Mutation trials on a minibinder for a VapC ribonuclease

The target was a VapC toxin family PIN domain ribonuclease from the TACK group.

Target sequence: MYYLDTSALVKRYVSKPSSDIVDRIFSECYRGISRISFSYWNVAEAAVVFDKYERRLGLSAKRLMRDLLREMRTLARLHRLVVVDVSPKVLRGSVKVVLKHHIYVADALQIASATMARSSIFVTGDRDLAKVAEDEGLKVIYVG

Starting binder: NRYKRLIKDLKDALEYVKKNNKNYKKYPKLSDKLEELLEKIEEKVEELGGSDEEDDEIEELLEKFIDRVEKFLKLLRQ

Computed backbone of the complex, before any changes:
């Protein structure tokens, strides 16, 4: 099961370098080969990223968010998606990651959420977070 | 066009149901409806061309298709 951090997730909806890798992961999920996971936190962060693209590039943040939410609902109904709640248990795990790796809590939350979902593969465009994920025992797909 | 990508992904999901559900043939009303809905979606997306505009009829057909696939997946868990 692939966990997508925000940097990887948004590449599904906005064409960027390595979007083809992200699209192949989603294709595997529709084919029933694998599942994906991310947190409700990643959905909130995606809104921030899409708003930035609207302000800088004139893209429709509402349209991009609607596409994300539609695909989330589709994959969940097909049993291809695990969405992790921002729970007290996940937040406690995030604190441990912050104190161990000295990273921002938002990044630590994504590592803790991947562990909660029992994902084995962490997909990220962030090199520093990729190193943390490896140190936490996750395989990494770099999409940066 | 994101509708074209969505069609490809839905075809892949349908192929998975067909290959991995020995009960697919036991439910001809459900299976025939899935094929019919996918054909209608393909036809409407072709009419839309390369536009990224939202289409209410395509959206309604997509919802019906996903409902049917969900029903098959529920039957597989039996």
């Amino acid at each position: 099961m692939y966990y997508l951090d925000t940097s990887a997730l948004v590449k599904r909806y906005v064409s960027k370098p390595s979007s083809d890798i992200v699209d192949r992961i989603f294709s595997e999920c529709y084919r029933g080969i694998s599942r994906i996971s991310f947190s409700y936190w990643n959905v909130a962060e995606a809104a921030v990223v899409f708003d930035k693209y609207e302000r800088r590039l004139g893209l429709s943040a509402k349209r991009l968010m609607r596409d994300l939410l539609r695909e989330m609902r589709t994959l969940a109904r097909l049993h291809r998606l695990v969405v992790v709640d921002v729970s007290p248990k996940v937040l406690r795990g995030s604190v441990k990651v912050v104190l161990k790796h000295h990273i921002y809590v938002a990044d630590a939350l994504q590592i803790a959420s991947a562990t909660m979902a029992r994902s084995s593969i962490f997909v990220t465009g962030d090199r520093d977070l990729a190193k943390v994920a490896e140190d936490e025992g996750l395989k990494v797909i770099y999409v940066g | 066009n994101r509708y074209k990508r969505l069609i490809k992904d839905l075809k892949d999901a349908l192929e998975y149901v067909k290959k991995n559900n020995k009960n697919y043939k036991k439910y001809p009303k459900l299976s025939d409806k899935l094929e019919e809905l996918l054909e209608k979606i393909e036809e409407k997306v072709e009419e839309l061309g390369g536009s990224d505009e939202e289409d209410d009829e395509i959206e309604e057909l997509l919802e019906k298709f996903i409902d049917r696939v969900e029903k098959f997946l529920k039957l597989l868990r039996q």

All structures and binding changes described here were computed by a model, and none was measured.

Trial 1. Arg5Asn with Asp9Tyr was likely detrimental to binding, relative to the starting design. In the binder's first helix, Arg5 had hydrogen-bonded to the backbone of target Arg12 and formed a salt bridge with target Asp23. Binder Asp9 had paired with target Arg12 and rested against Tyr30. The variant could not be placed reliably, and neither mutation could be blamed individually.

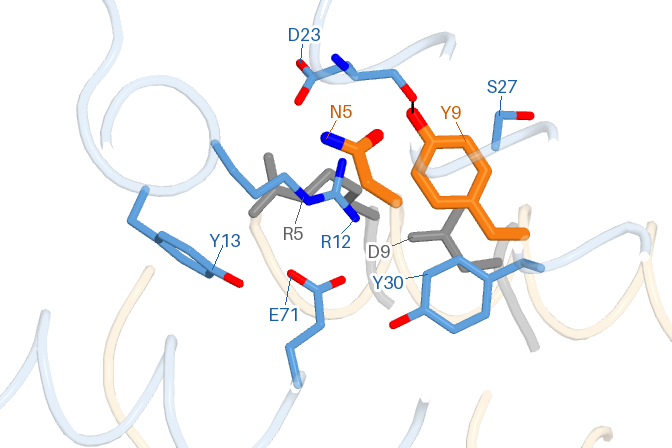
Arg5Asn and Asp9Tyr near target Arg12, Asp23 and Tyr30, with old side chains in gray, new ones in orange and target residues in blue. The close-ups each come from a single predicted structure, whose polar contacts are dashed; the description keeps to bonds found in a majority of the models.

Trial 2. Our model estimated that Asp9Trp diminished binding, and it gave no dependable arrangement of the complex. The mutation removed the charge that had paired with target Arg12 and introduced a large ring system. Both aromatics tried here had appeared in weaker variants, suggesting limited room beside target Tyr30.

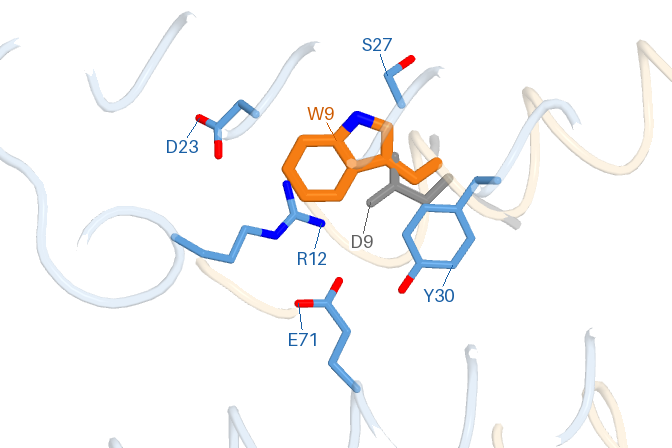
Asp9Trp with target Arg12, Ser27, Tyr30 and Glu71.

Trial 3. The predicted outcome of Glu59Asp for engagement of the target was essentially no change. The shorter acid, in the binder's third helix, kept the salt bridge with target Arg70, so side-chain length seemed to have some latitude. The starting design remained the running best.

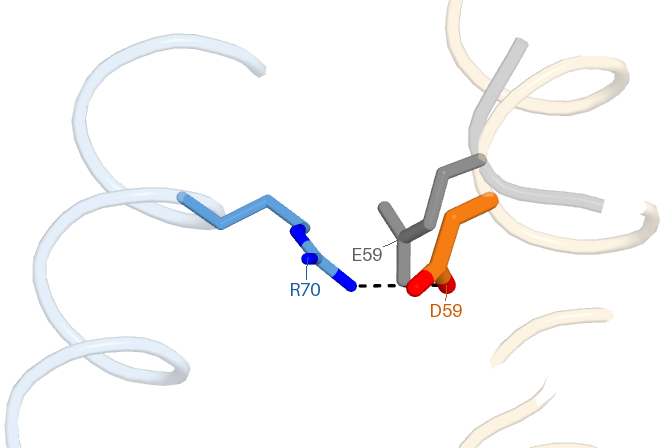
Glu59Asp with target Arg70.

Trial 4. Against the running best, the Glu53Gln variant roughly tied on predicted affinity and was not kept. This binder loop residue had only grazed target Arg63, and the glutamine made no consistent contact. Its charge apparently contributed little by itself.

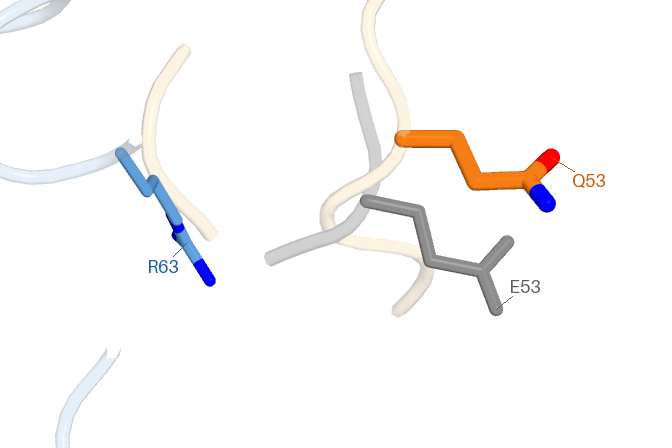
Glu53Gln with target Arg63.

Trial 5. Glu63Lys was likely neutral for binding, relative to the running best, and was set aside. In the third helix, binder Glu63 had formed salt bridges with target Arg73 and Arg77, whereas lysine only brushed Arg77. Binder Leu6, Leu10 and Ala13 gained contact with target Tyr30, while binder Asp12 and Tyr16 lost some contacts. That rearrangement may have offset the charge reversal.

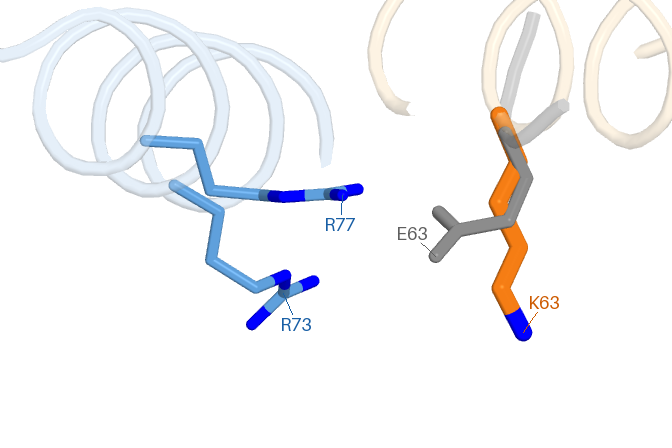
Glu63Lys with target Arg73 and Arg77.

Trial 6. Our model estimated that Asp9Asn did not appreciably change binding, so it was not adopted. Asparagine stayed against target Tyr30 and gave up the salt bridge with Arg12, but it also removed a negative charge near target Glu71. Binder Lys8 and Asp12 gained hydrogen bonds to target Ser27. Size appeared to matter more than charge at position 9.

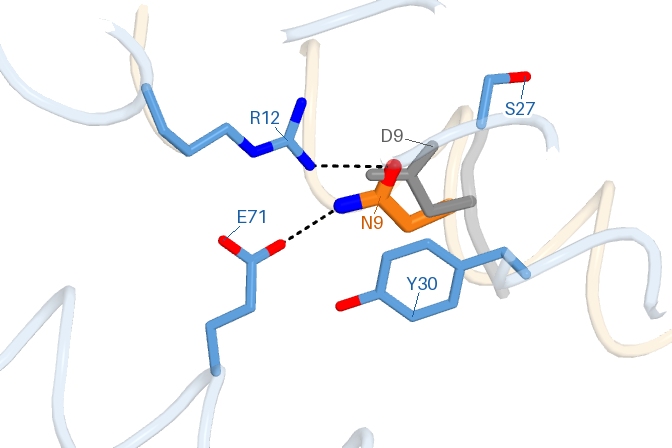
Asp9Asn with target Arg12, Ser27, Tyr30 and Glu71.

Trial 7. For Asp12Gln, the computed outcome was no real change in target engagement. This first-helix residue still lay against target Tyr30 and Arg31, and the longer amide added a hydrogen bond to Ser27. Elsewhere, binder Asp52 lost its hold on target Arg63, possibly cancelling any gain. The running best stood.

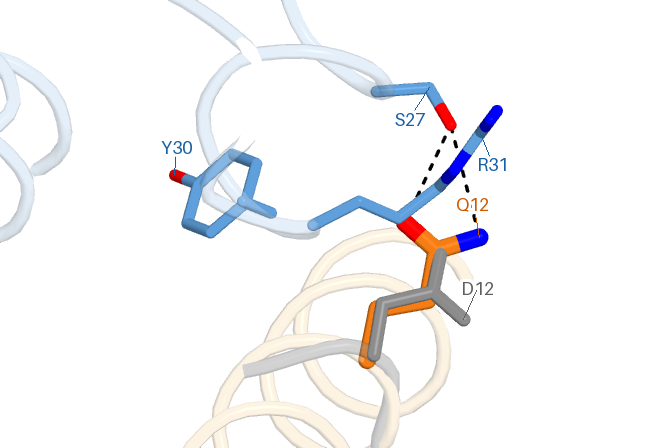
Asp12Gln with target Ser27, Tyr30 and Arg31.

Trial 8. The variant with Lys8Glu and Glu54His about matched the running best on predicted affinity and was not kept. Binder Lys8, in the first helix, had hardly reached target Ser27, and the glutamate found no lasting partner. In the loop, binder His54 stayed against target Arg66 without the former salt bridge. The first helix's contacts with target Tyr30 shifted much as in trial 5, perhaps compensating.

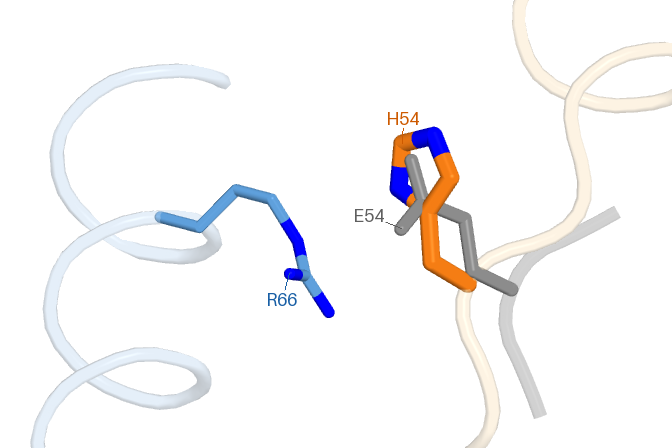
Glu54His with target Arg66.

Trial 9. Asp67Glu was likely neutral for binding and left the running best in place. Binder Asp67, in the third helix, had formed a salt bridge with target Arg77, which the longer glutamate only skimmed. Binder Glu63 and Glu70 also paired with that arginine, so the lost bridge may have been redundant.

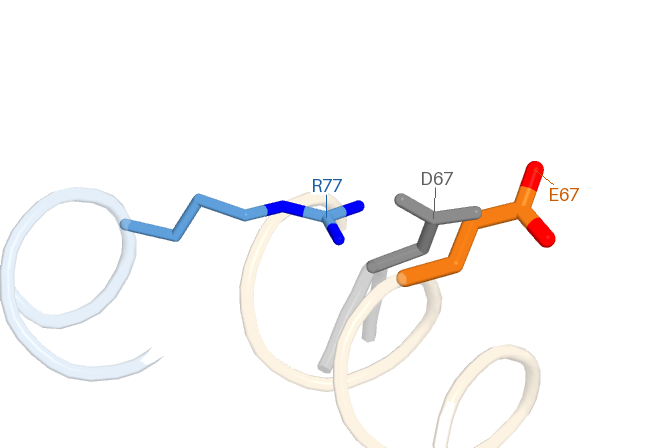
Asp67Glu with target Arg77.

Trial 10. Our model estimated that Arg5Asp with Tyr16Trp diminished binding, and the variant's placement was uncertain. The first mutation put an acid where the binder had paired with target Asp23, plausibly creating repulsion. The second enlarged a first-helix ring that had lain against target Arg31, Gly32 and Arg80. This trial could not separate their effects.

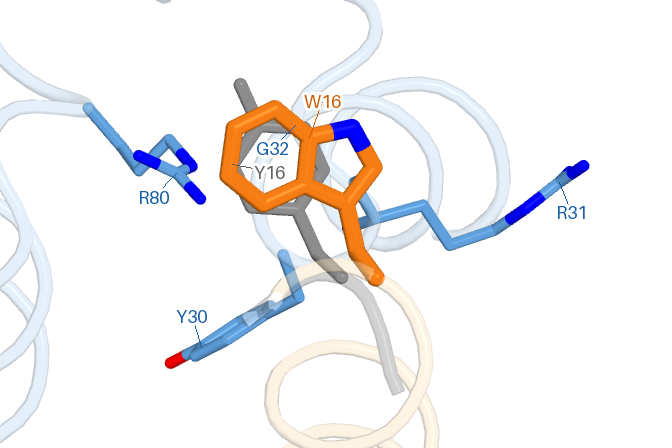
Tyr16Trp, with the variant laid onto the earlier design's pose, near target Tyr30, Arg31, Gly32 and Arg80.

Trial 11. The predicted outcome of Glu53Gln with Glu63Ser was a loss, with no trustworthy binding geometry. Serine could not keep the salt bridges from binder position 63 to target Arg73 and Arg77. Yet lysine there had been tolerated, as had Glu53Gln alone, so the lost bridges were not a sufficient explanation. Serine's small size, its weak helix preference or the combined removal of acids might have mattered.

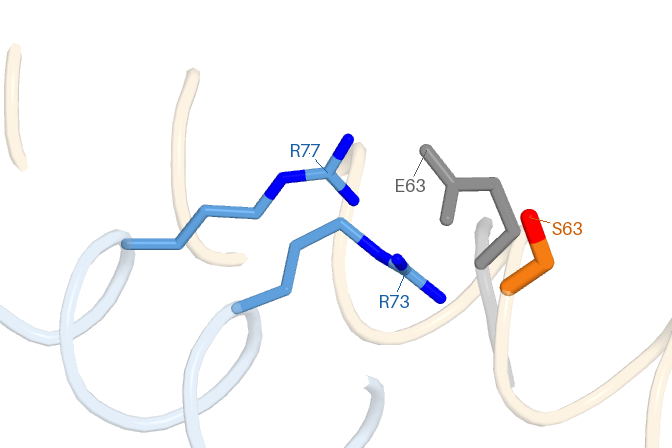
Glu63Ser with target Arg73 and Arg77.

Trial 12. Against the running best, the Arg5His and Asp12Phe variant lost on predicted affinity. The model could not settle on a complex. Histidine, shorter and mostly uncharged, was a poor candidate to pair with target Asp23, and phenylalanine added bulk beside target Tyr30 and Arg31. Either could have been responsible.

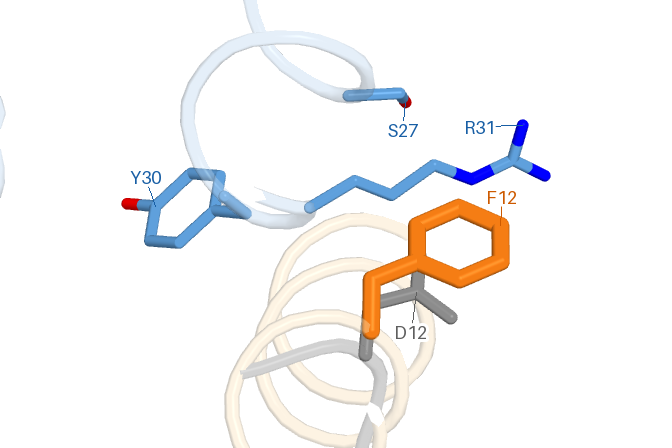
Asp12Phe with target Ser27, Tyr30 and Arg31.

Trial 13. Arg5Lys with Leu73Val was likely beneficial for binding, and both were carried into the new running best. Binder Lys5 kept the hydrogen bond to the target Arg12 backbone and the salt bridge with Asp23, and was no longer seen crowding the charge of Arg12. In the third helix, binder Val73 gave up leucine's contacts with target Leu78 and His79. Binder Leu6 and Leu10 met target Tyr30, while binder Asp12 drew away from it. The gain could not be assigned to either mutation.

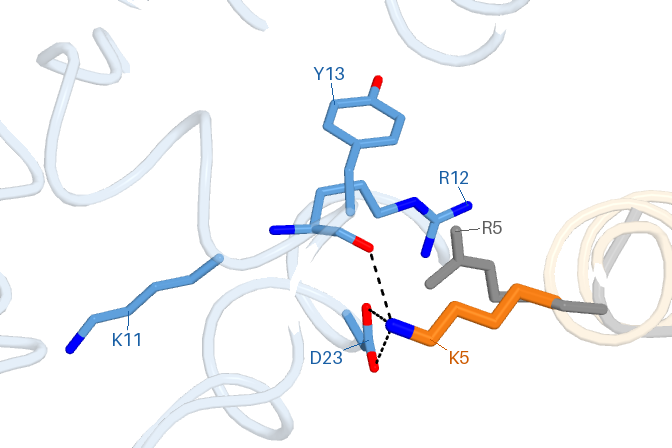
Arg5Lys with target Lys11, Arg12, Tyr13 and Asp23.

Trial 14. Our model estimated that Asp9Thr boosted binding, and it joined the running best. Threonine replaced the salt bridge to target Arg12 with a hydrogen bond, stayed against Tyr30 and removed the like charge near Glu71. Asparagine, tried on the starting design, had also removed that charge, but without a bond to Arg12 or any benefit. A compact, neutral side chain that still engaged Arg12 seemed to suit the site.

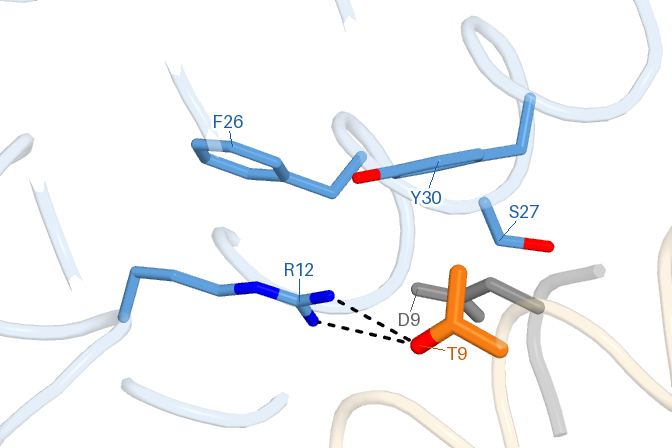
Asp9Thr with target Arg12, Phe26, Ser27 and Tyr30.

Trial 15. The computed outcome of Lys5Arg with Tyr16Trp was little change, and neither was kept. Binder Arg5 retained the bridge to target Asp23 and added hydrogen bonds to Ser15 and the Lys11 backbone, but again brought like charge close to Arg12. Binder Trp16 lay against target Arg31 and Ile33, as tyrosine did in the running best. Tryptophan thus appeared tolerable here, which pointed toward Arg5Asp as the likelier problem in trial 10.

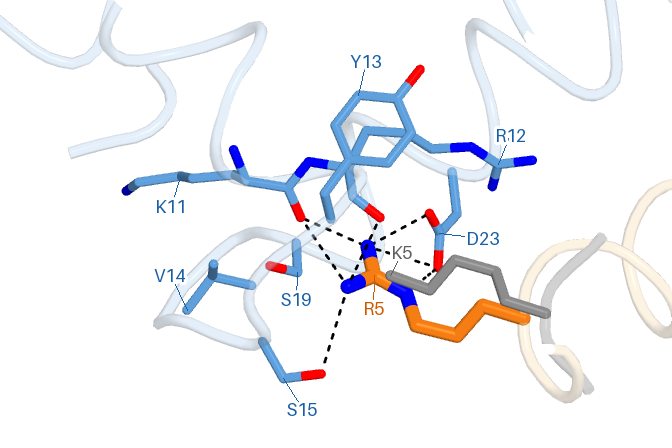
Lys5Arg with target Lys11, Arg12, Ser15 and Asp23.

Trial 16. Against the running best, the Glu59Met variant lost heavily on predicted affinity and had no convincing docked position. Methionine, though similar in length to glutamate, could not form the salt bridge with target Arg70. Since aspartate had been tolerated, the negative charge was probably what mattered.

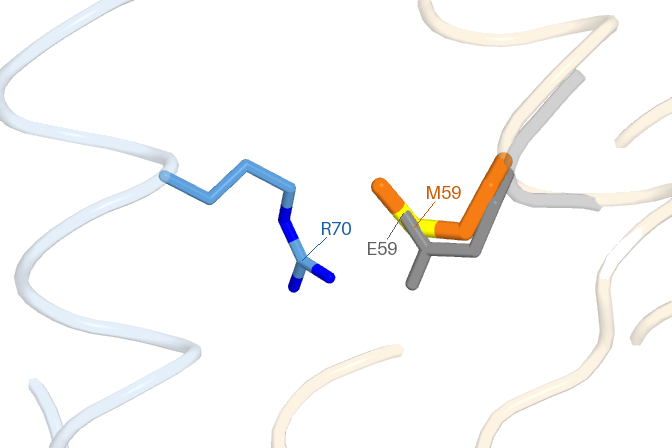
Glu59Met, with the variant laid onto the earlier design's pose, near target Arg70.

Trial 17. Asn21Ala was likely detrimental to binding, relative to the running best. Neither side chain at this binder loop position made persistent contact with the target, so the contacts did not explain the loss. An effect on loop shape was possible.

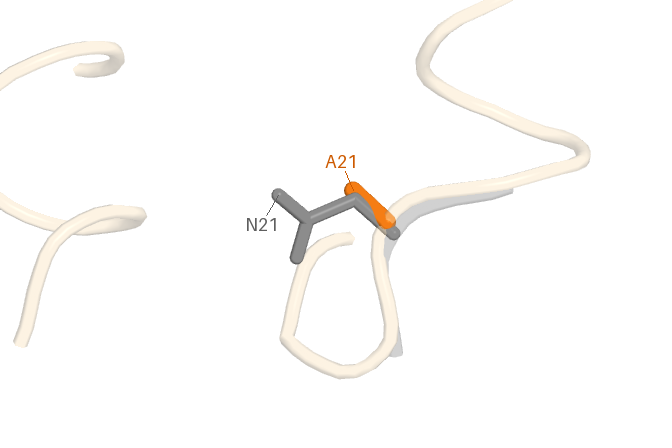
Asn21Ala, with no target residue close enough to be drawn.

Trial 18. Our model estimated that Val69Ala boosted binding, and it was carried forward. In the third helix, binder Val69 had rested against target Leu78, which alanine scarcely reached. Reduced contact did not itself explain the gain. Alanine's stronger helix preference, or an easier fit beside Leu78, may have helped.

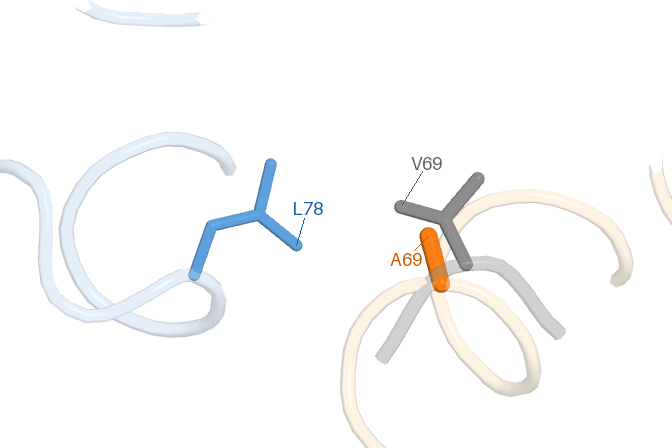
Val69Ala with target Leu78.

The best design overall carried Arg5Lys, Asp9Thr, Val69Ala and Leu73Val. Its predicted binding was far better than that of the start, and its interface was modelled with confidence.

Final binder: NRYKKLIKTLKDALEYVKKNNKNYKKYPKLSDKLEELLEKIEEKVEELGGSDEEDDEIEELLEKFIDRAEKFVKLLRQ

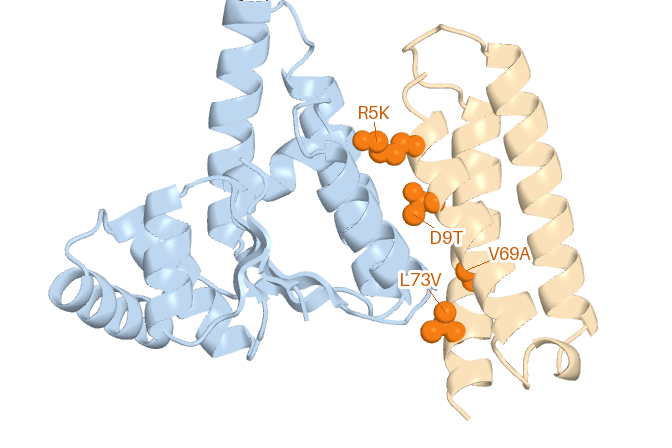
The whole final complex, with the target in pale blue, the binder in pale orange and side chains that differ from the start as orange spheres.

On the binder's first helix, the predictions favored a long, positive side chain at position 5, lysine or arginine, reaching target Asp23 and the Arg12 backbone. Position 9 did best with a small, neutral hydrogen-bonding residue beside target Arg12 and Tyr30. Binder Leu10 and Ala13 also covered Tyr30, and an aromatic at position 16 lay against target Arg31 and Ile33.

Toward the target's arginine-rich helix, the predictions favored acids, most clearly at binder position 59, opposite target Arg70. Binder Asp52 and Glu54 paired with target Arg63 and Arg66, and binder Glu63, Asp67 and Glu70 gathered around target Arg77, although the bridges from 54, 63 and 67 each seemed dispensable. Binder Ile66, never varied, supplied nonpolar contact with target Thr74 and Arg77. Near target Leu78, a small residue was preferred at binder position 69, and valine was accepted at 73.

The predictions argued against aromatics at binder position 9, removing the charge at 59 and replacing Asn21 with alanine. Less firmly, because they were tried only in pairs, they disfavored short side chains without a positive charge at 5, phenylalanine at 12 and serine at 63.